Engineer: A tryptophan, flanked by a glycine and a leucine in a short strand, marks this site on a 3'-5' exonuclease from Pseudonocardiaceae. The target sequence is: MNSTIPPAFDGRRLAVVDVEGNGQHPPEIVELGLLPISSPGEARGEDILGWLVRPSEPITTFVTRRVHGITNEDVARVPPWSAVADQVRSLLADRILVAHNASVEYKVLTSHLPAWEPALVLDSLRLAQVADMAALPGIGTQAIEGGLW

The binder is a nanobody, numbered sequentially along its chain, and it starts as: QVQLQESGGGLVQAGGSLRLSCAASGRISNVALMGWFRQAPGKEREFVAAIWVVAGRTYDADSVKGRFAISRDNAKNTVYLQMNSLKPEDTAVYYCAARNGYVVTFRAEEYDYWGQGTQVTVSS

Predicted structure:
């Protein structure tokens, strides 16, 4: 099973994203996974990039214990979102956004990236279950399914 | 500017355990991520595990999840790979790697510093 992206997207650049939040309202990003894909059928799990982010409000015990396992101690000494935002925006530029629960990722990302708008948003359980992505611990879209509501 | 020295490799029977160590020295204050890769004969170097040096969050390849555990001892500037339930397919040269910057990556070419490697051989 070498490709999960339909050939209709040939020539289009994609970004598969996965976001973990701090459990607050409004939510803040504490971990972001991003798989840039330049050619459908050539998704490589090794190309996944990840950021651990220090939120301004603490991570709730509920999301740490029930959703993603990330503690306040884990993020105490890593950069805040403002230090990584420009890099993330650059990597998402001119790419179709792909996420398992895309409305959640879209909302959180647009609130964290002013003036950024994806060309198109795809919601894909199949991409979250791609064996290459499922092989990368801690940066899987399945880990977000229960945490950002 | 950063030197990595692996130790702990060797020959072990299937089902056995080994612990690899990687001691870091030099200008290590900028090293944010350390990890392990492995390379079997005729294959590409593949990601095994990584750890944020200051944060303690870890990442494991699916092929080793539940069997291998990466950990750190910051007082000794050393990262460990505990390998349990070893299988013949775990046979490879294991390399310690490190990178500057606060982005986790699973691509070997994105790591700035490398050790010389240590052989792990798992016999049936």
């Amino acid at each position: 099973m070498n490709s999960t992206i339909p050939p209709a997207f040939d020539g289009r650049r994609l970004a598969v994203v996965d976001v973990e939040g701090n459990g607050q309202h409004p939510p803040e990003i504490v971990e972001l996974g991003l798989l840039p894909i330049s050619s459908p059928g050539e998704a490589r799990g090794e190309d996944i990039l990840g950021w651990l982010v220090r939120p301004s409000e603490p991570i709730t015990t509920f999301v740490t214990r029930r959703v993603h396992g990330i503690t306040n101690e884990d993020v105490a000494r890593v950069p805040p979102w403002s230090a990584v935002a420009d890099q993330v925006r650059s990597l998402l530029a001119d790419r179709i956004l792909v996420a398992h629960n895309a409305s959640v990722e879209y909302k959180v990302l647009t609130s964290h990236l002013p003036a950024w708008e994806p060309a198109l948003v795809l919601d894909s359980l199949r991409l979250a279950q791609v064996a290459d992505m499922a092989a990368l611990p801690g940066i899987g879209t399945q880990a977000i399914e229960g945490g950002l509501w | 500017q950063v030197q990595l020295q692996e130790s702990g490799g060797g020959l072990v029977q299937a089902g056995g355990s080994l612990r690899l160590s990687c001691a870091a020295s030099g200008r290590i204050s900028n090293v944010a991520l350390m990890g392990w890769f492995r390379q079997a004969p005729g294959k590409e170097r593949e990601f095994v595990a990584a750890i944020w040096v200051v944060a303690g969050r870890t990442y494991d390849a699916d092929s080793v999840k539940g069997r291998f555990a990466i950990s750190r001892d910051n007082a000794k500037n050393t990262v460990y790979l505990q390998m349990n339930s070893l299988k013949p397919e775990d046979t490879a040269v294991y390399y310690c790697a490190a990178r500057n910057g606060y982005v986790v990556t699973f691509r070997a070419e994105e790591y700035d510093y490398w050790g010389q490697g240590t052989q792990v051989t798992v016999s049936s």

How do the two meet?

Analyst: Every structure and binding effect here is predicted by computation, and none is measured in a laboratory. The binder's CDR3 lies along the target strand from L49 to L52, including that tryptophan, W51, and reaches the acidic E46 and D47. CDR2 faces target E31, L52, I70, D74 and R77.

Engineer: What happens with A32G in CDR1 plus A55S, G56R and R57K in CDR2?

Analyst: The variant ranks about level with the start, which stays in place. Position 32 has no lasting contact either way. Binder S55 adds a hydrogen bond to the target's D74 backbone, and R56 forms a salt bridge with target E73. However, K57 keeps only target L52, losing E31 and I70, and binder Y59 loses its hydrogen bond to E31. Gains and losses may cancel.

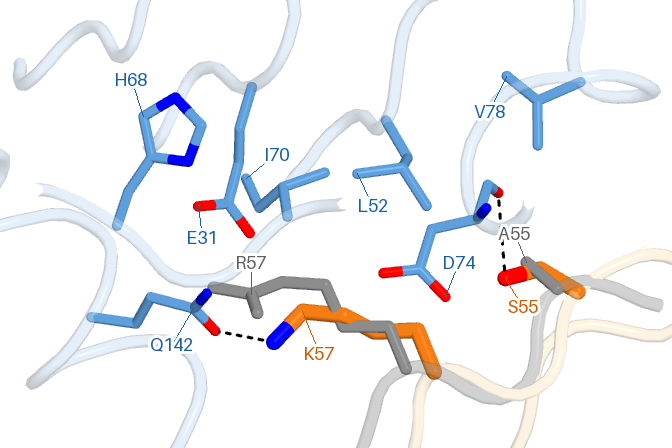
R57K and A55S are shown near target E31, L52, I70 and D74, with old side chains gray, new ones orange and target residues blue. Throughout, dashed lines are the polar contacts of just the one model drawn; a bond that most other predictions lack is treated as absent in the text.

Engineer: And G56R by itself?

Analyst: Predicted affinity rises, making this the best design so far. The glycine only grazes target D74, whereas arginine reaches E73 for a salt bridge. Binder R57 also gains a hydrogen bond to the target's H68 backbone. A long, positive side chain seems to suit this acidic stretch of helix.

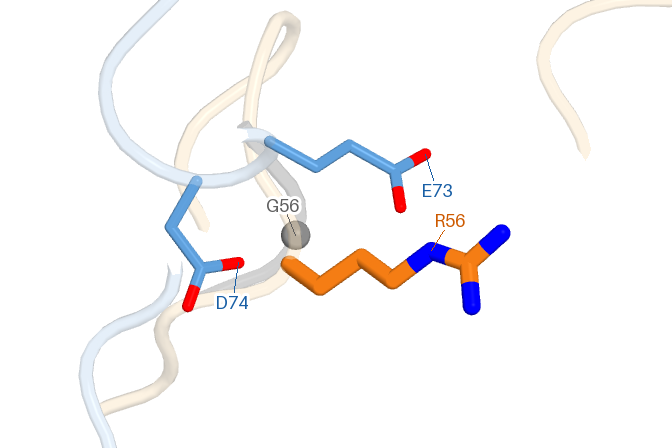
G56R is shown with target E73 and D74.

Engineer: With R56 carried forward, what about R57N, T58V, Y102R and V104F?

Analyst: Computed binding drops sharply, so the variant is set aside. No reliable binding arrangement emerges, leaving the new contacts unknown. Beforehand, binder R57 pairs with target E31, Y102 rests on P79 and V104 bonds to the G50 backbone, while T58 has no regular partner. No single substitution can be blamed.

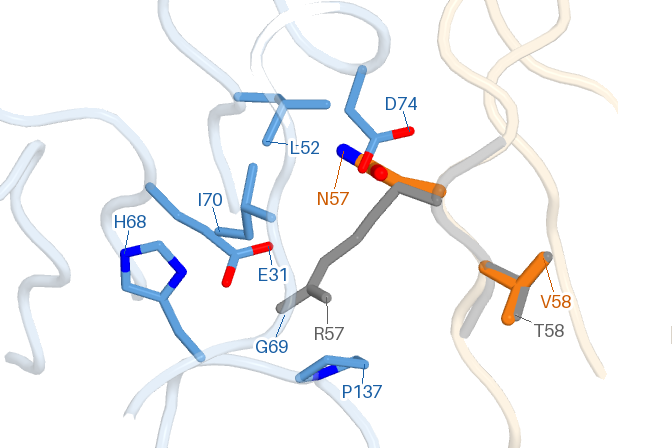
R57N and T58V are shown near target E31, L52, H68 and I70, with the variant laid onto the earlier design's pose.

Engineer: How does F106W in CDR3 fare?

Analyst: It is predicted to bind much more weakly, and phenylalanine stays. Both rings lie against target E46 and I48, so the contacts don't explain the loss. The larger indole may simply fit poorly there.

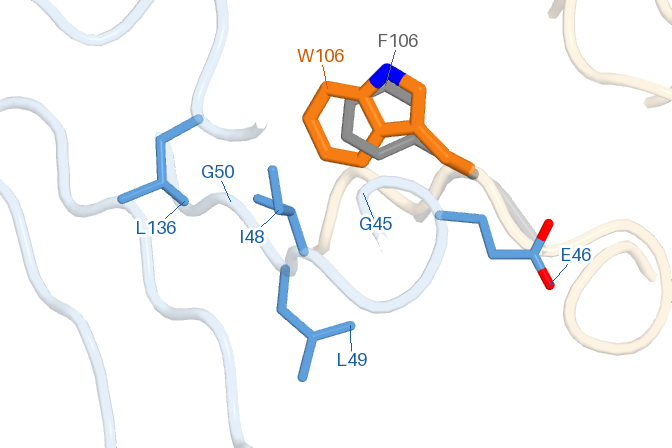
F106W is shown with target E46, I48 and L136.

Engineer: Next door, what does R107K do?

Analyst: Predicted affinity is essentially unchanged, and arginine is retained. Lysine preserves the salt bridge with target D47 and the contact with E46, while also leaning on D47. Either positive group appears to serve.

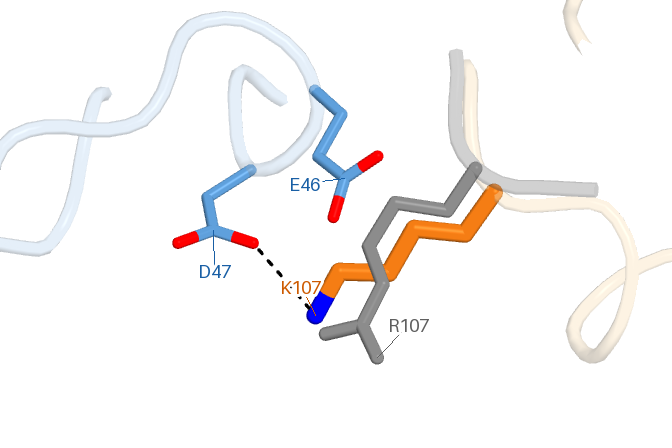
R107K is shown with target E46 and D47.

Engineer: Suppose V54S, A55S, G101E and F106R come together?

Analyst: That variant ranks higher and becomes the best design so far. Binder S54 and S55 keep their predecessors' contacts with target R77 and D74, and each adds a hydrogen bond to its partner's backbone. Position 101 still has no consistent partner. R106 stays against target E46, where positive charge is plausibly welcome, but leaves I48. Binder W52 now touches target W51, and Y59 and V104 touch target W149. The credit belongs to the group.

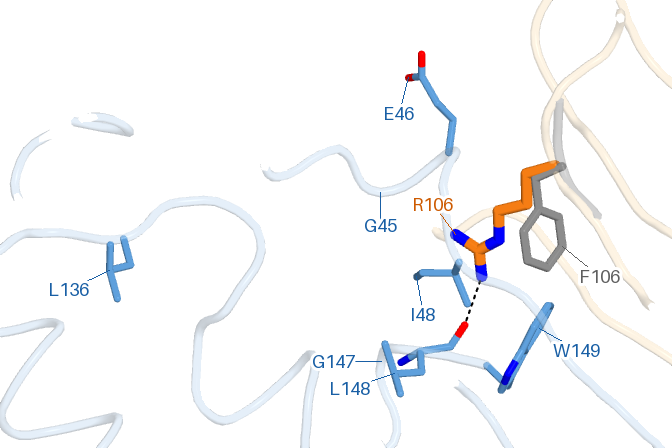
F106R is shown with target E46, I48 and W149.

Engineer: Building on that, what about Y59F, Y102L, V103H and R107L?

Analyst: Predicted affinity falls steeply, and none is kept. The complex is too uncertain for new contacts to be read. The substitutions remove the binder hydroxyl that bonds to target E31, the ring on P79, the valine against L49 and W51, and the charge paired with D47. Any of these could contribute.

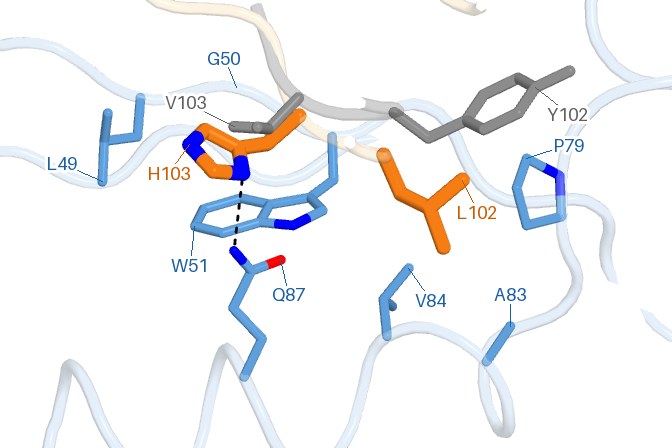
V103H and Y102L are shown with target L49, W51, P79 and V84.

Engineer: What does R106I do?

Analyst: Computed binding holds about steady, so R106 remains. Isoleucine touches target I48 as well as E46, while binder Y59 and V104 lose W149. Positive charge is apparently optional here.

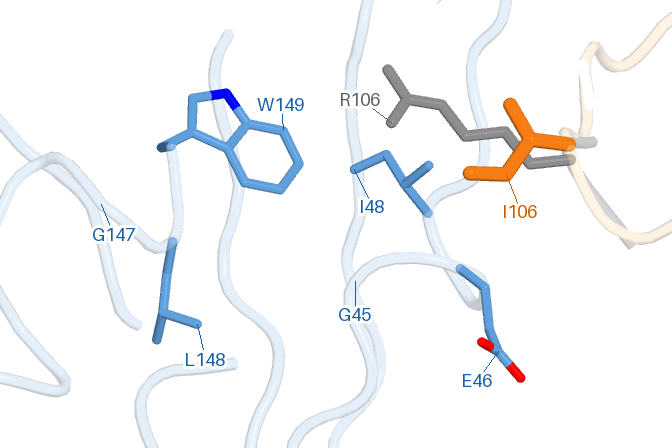
R106I is shown with target E46, I48 and W149.

Engineer: And V104F on its own?

Analyst: It is predicted to bind more tightly and is now the best design so far. Phenylalanine keeps valine's backbone hydrogen bond and contact with target G50, though it loses W149. The gains appear nearby: binder E101 hydrogen bonds to target Q87, and Y102 both touches L52 and bonds to its backbone. Glycine's lack of a side chain may leave room for a ring that seats CDR3 better along the strand.

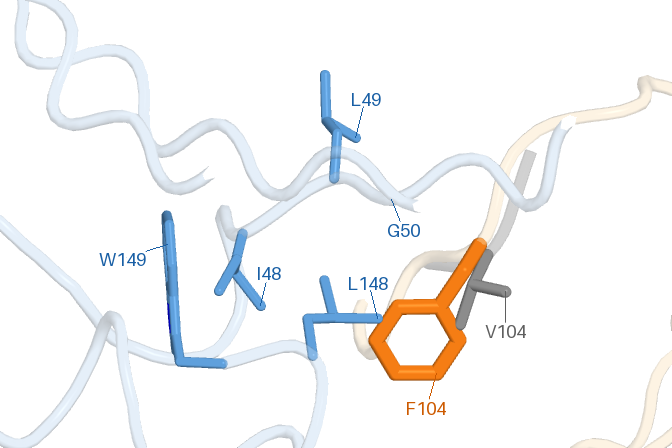
V104F is shown with target L49, G50 and W149.

Engineer: With F104 in place, how does R106D do?

Analyst: Computed binding goes down a long way, and it is dropped. In the current design, arginine lies against target E46 and I48, but aspartate only skims D47 and I48. The binder shifts, making new contacts with target D74 and V78 while losing the W52 contact with target W51 and the hydrogen bonds from S55 and E101. Repulsion from target E46 and D47 is a likely cause.

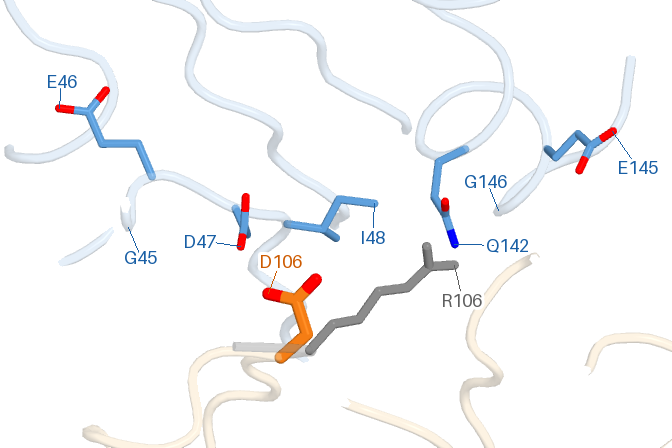
R106D is shown with target E46, D47 and I48.

Engineer: What about R57T, Y102A, V103T and R107G?

Analyst: The variant ranks far lower and is not adopted. It has no dependable docked structure. Losing both binder arginines removes the charges paired with target E31 and D47. Alanine lacks the ring that covers target L52, P79 and V84, and threonine makes the partner of L49 and W51 more polar. Their separate costs are unknown.

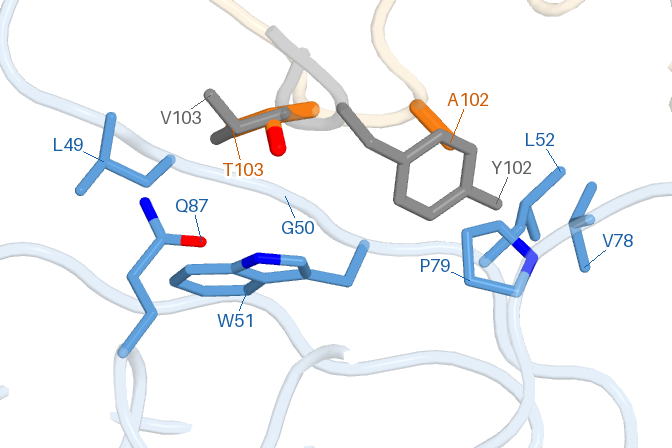
Y102A and V103T are shown with target L49, W51, L52 and P79.

Engineer: What does R57S do alone?

Analyst: It is predicted to weaken binding, so arginine stays. Binder R57 pairs with target E31 and lies across L52 and I70, whereas serine just brushes L52 and D74. Hydrogen bonds from binder Y59, E101 and Y102 also disappear, despite a new salt bridge from R107 to target E46 and a Y102 contact with V78. Arginine's charge and length probably both help.

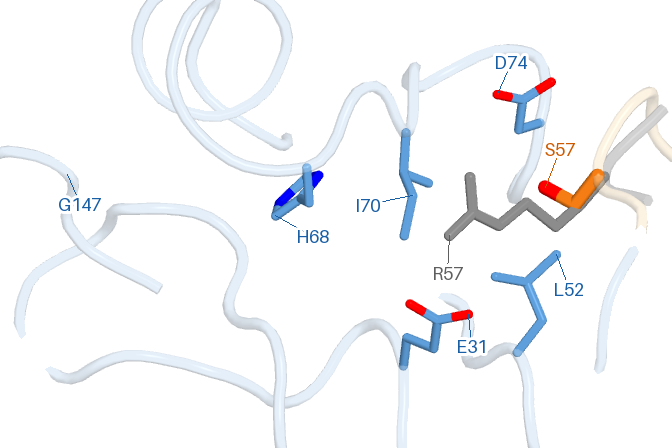
R57S is shown with target E31, L52, I70 and D74.

Engineer: How about R56N, Y102I, V103K and R106Q?

Analyst: Predicted affinity falls heavily, leaving the best design so far unchanged. Binder R56, now paired with target D74, gives way to an asparagine with only a backbone hydrogen bond there. I102 keeps target P79 and V84 but loses L52. K103 still touches L49 and W51, bringing charge to a hydrophobic surface, and Q106 loses I48. The binder moves, gaining a hydrogen bond at S54 and losing the one at E101. The damage may be shared.

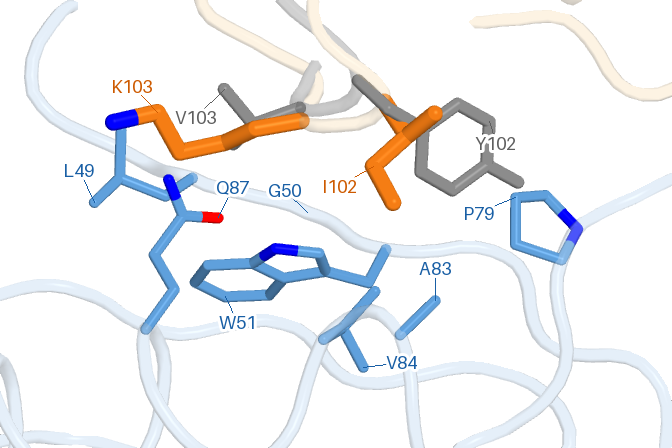
Y102I and V103K are shown with target L49, W51, P79 and V84.

Engineer: And R106M?

Analyst: It ranks about the same, and R106 is kept. Methionine covers target E46 and I48 as arginine does, although the binder shifts and its Y102 leaves target V84. A flexible, uncharged chain seems adequate.

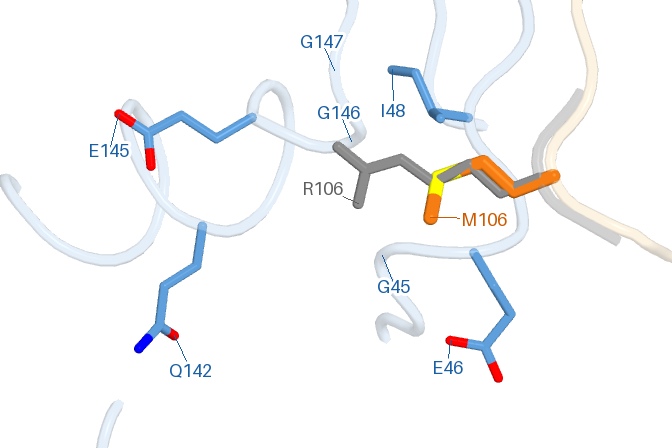
R106M is shown with target E46 and I48.

Engineer: What happens with just Y59F in CDR2?

Analyst: Computed binding goes down, so tyrosine stays. Without the hydroxyl, the hydrogen bond to target E31 is gone, and the ring no longer rests on L148. Binder S55, E101 and Y102 lose hydrogen bonds too, and new contacts with target P137 and V78 don't compensate. The hydroxyl may help position the whole binder.

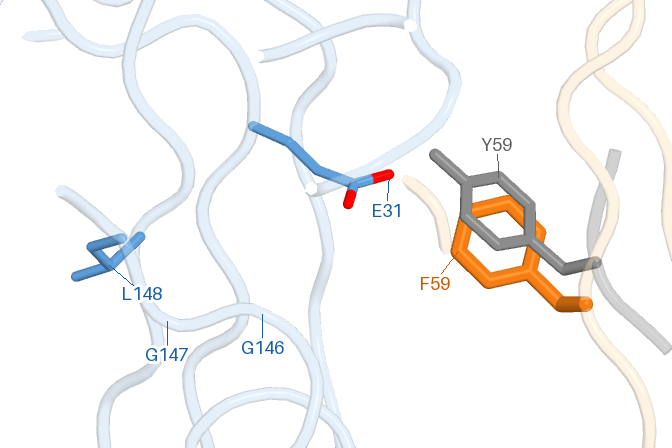
Y59F is shown with target E31 and L148.

Engineer: And R57K, Y59F, Y102D and F104L together?

Analyst: They are predicted to weaken binding greatly and are not carried forward. Binder K57 keeps the salt bridge with target E31 this time but loses I70, and F59 again lacks a partner. D102 retains only target P79, while L104 preserves the G50 contacts. Binder W52 gains G50, but S55 and E101 lose their hydrogen bonds. Y59F is costly alone, and aspartate on a hydrophobic patch plausibly adds to that.

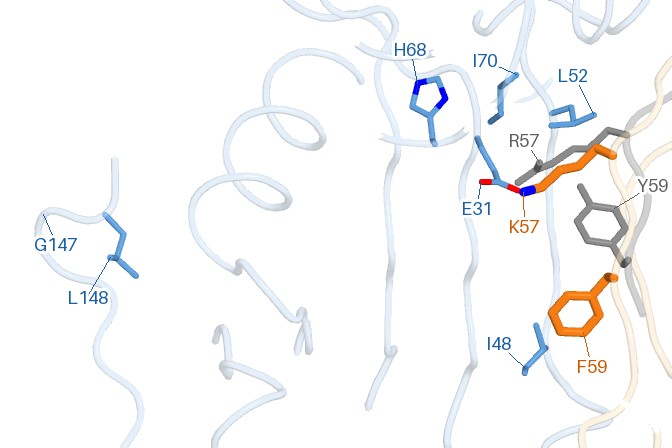
R57K and Y59F are shown with target E31, L52, I70 and L148.

Engineer: What does S54A do?

Analyst: Predicted affinity barely moves, and serine remains. Both side chains sit against target R77. The serine's earlier hydrogen bond is already absent in this design, so its hydroxyl appears dispensable.

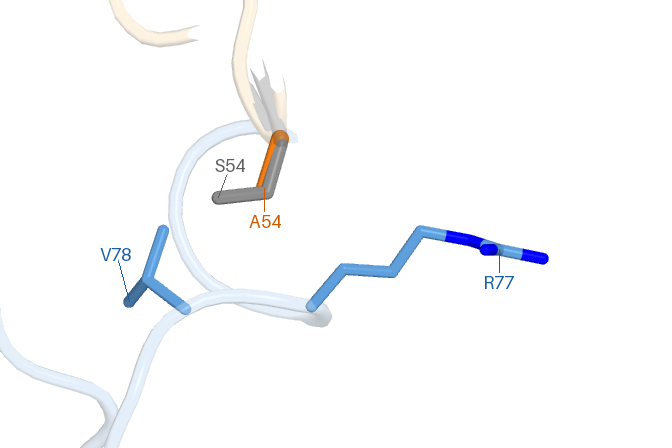
S54A is shown with target R77 and V78.

Engineer: What about S29D, W52I, Y102P and R106E?

Analyst: This variant ranks much lower and is rejected. Binder position 29, in CDR1, makes no lasting contact either way. I52 hardly reaches target L52, whereas the tryptophan covers W51 and L52. P102 keeps only target P79, and E106 loses I48 while placing negative charge beside E46. Lost aromatic surface and repulsion could both matter.

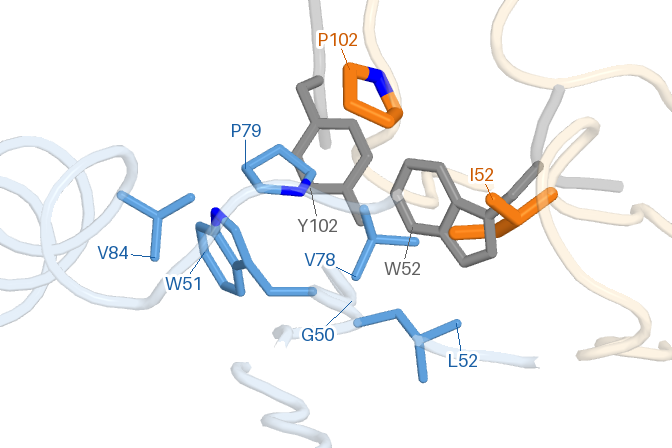
Y102P and W52I are shown with target W51, L52, P79 and V84.

Engineer: Which design is best overall?

Analyst: The one carrying V54S, A55S, G56R, G101E, V104F and F106R. It is predicted to bind far more tightly than the start, with a confidently modelled interface. Its sequence is: QVQLQESGGGLVQAGGSLRLSCAASGRISNVALMGWFRQAPGKEREFVAAIWVSSRRTYDADSVKGRFAISRDNAKNTVYLQMNSLKPEDTAVYYCAARNEYVFTRRAEEYDYWGQGTQVTVSS

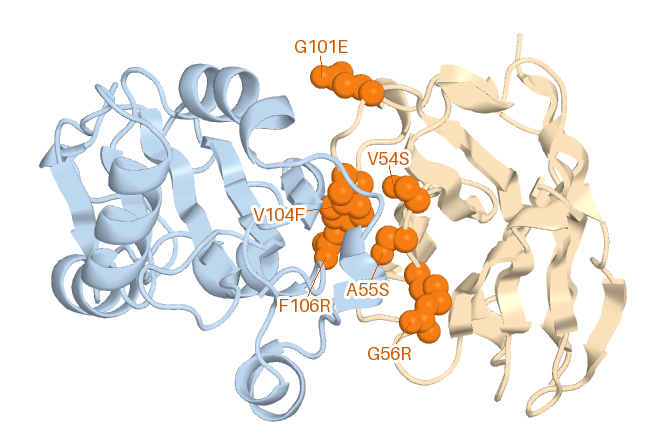
The whole final complex is shown with the target pale blue, the binder pale orange and side chains that differ from the start as orange spheres.

Engineer: So what does this target want from a binder?

Analyst: The predictions favor positive and hydrogen-bonding groups at its acidic residues: binder R56 for target E73 or D74, R57 and the Y59 hydroxyl for E31, and arginine or lysine at 107 for D47.

Along the strand, they favor phenylalanine at binder 104, bonded backbone to backbone with target G50. Binder W52, Y102 and V103 cover the hydrophobic surface of target L49, W51, L52, P79 and V84, though they are only ever changed in groups, so their individual importance is inferred. Binder S55 and E101 add hydrogen bonds to target D74 and Q87, also without isolated evidence.

There is latitude at binder 54, for serine or alanine, and at 106, for arginine, isoleucine or methionine. The predictions argue against tryptophan or negative charge at 106, shortening R57 to serine, and removing the Y59 hydroxyl.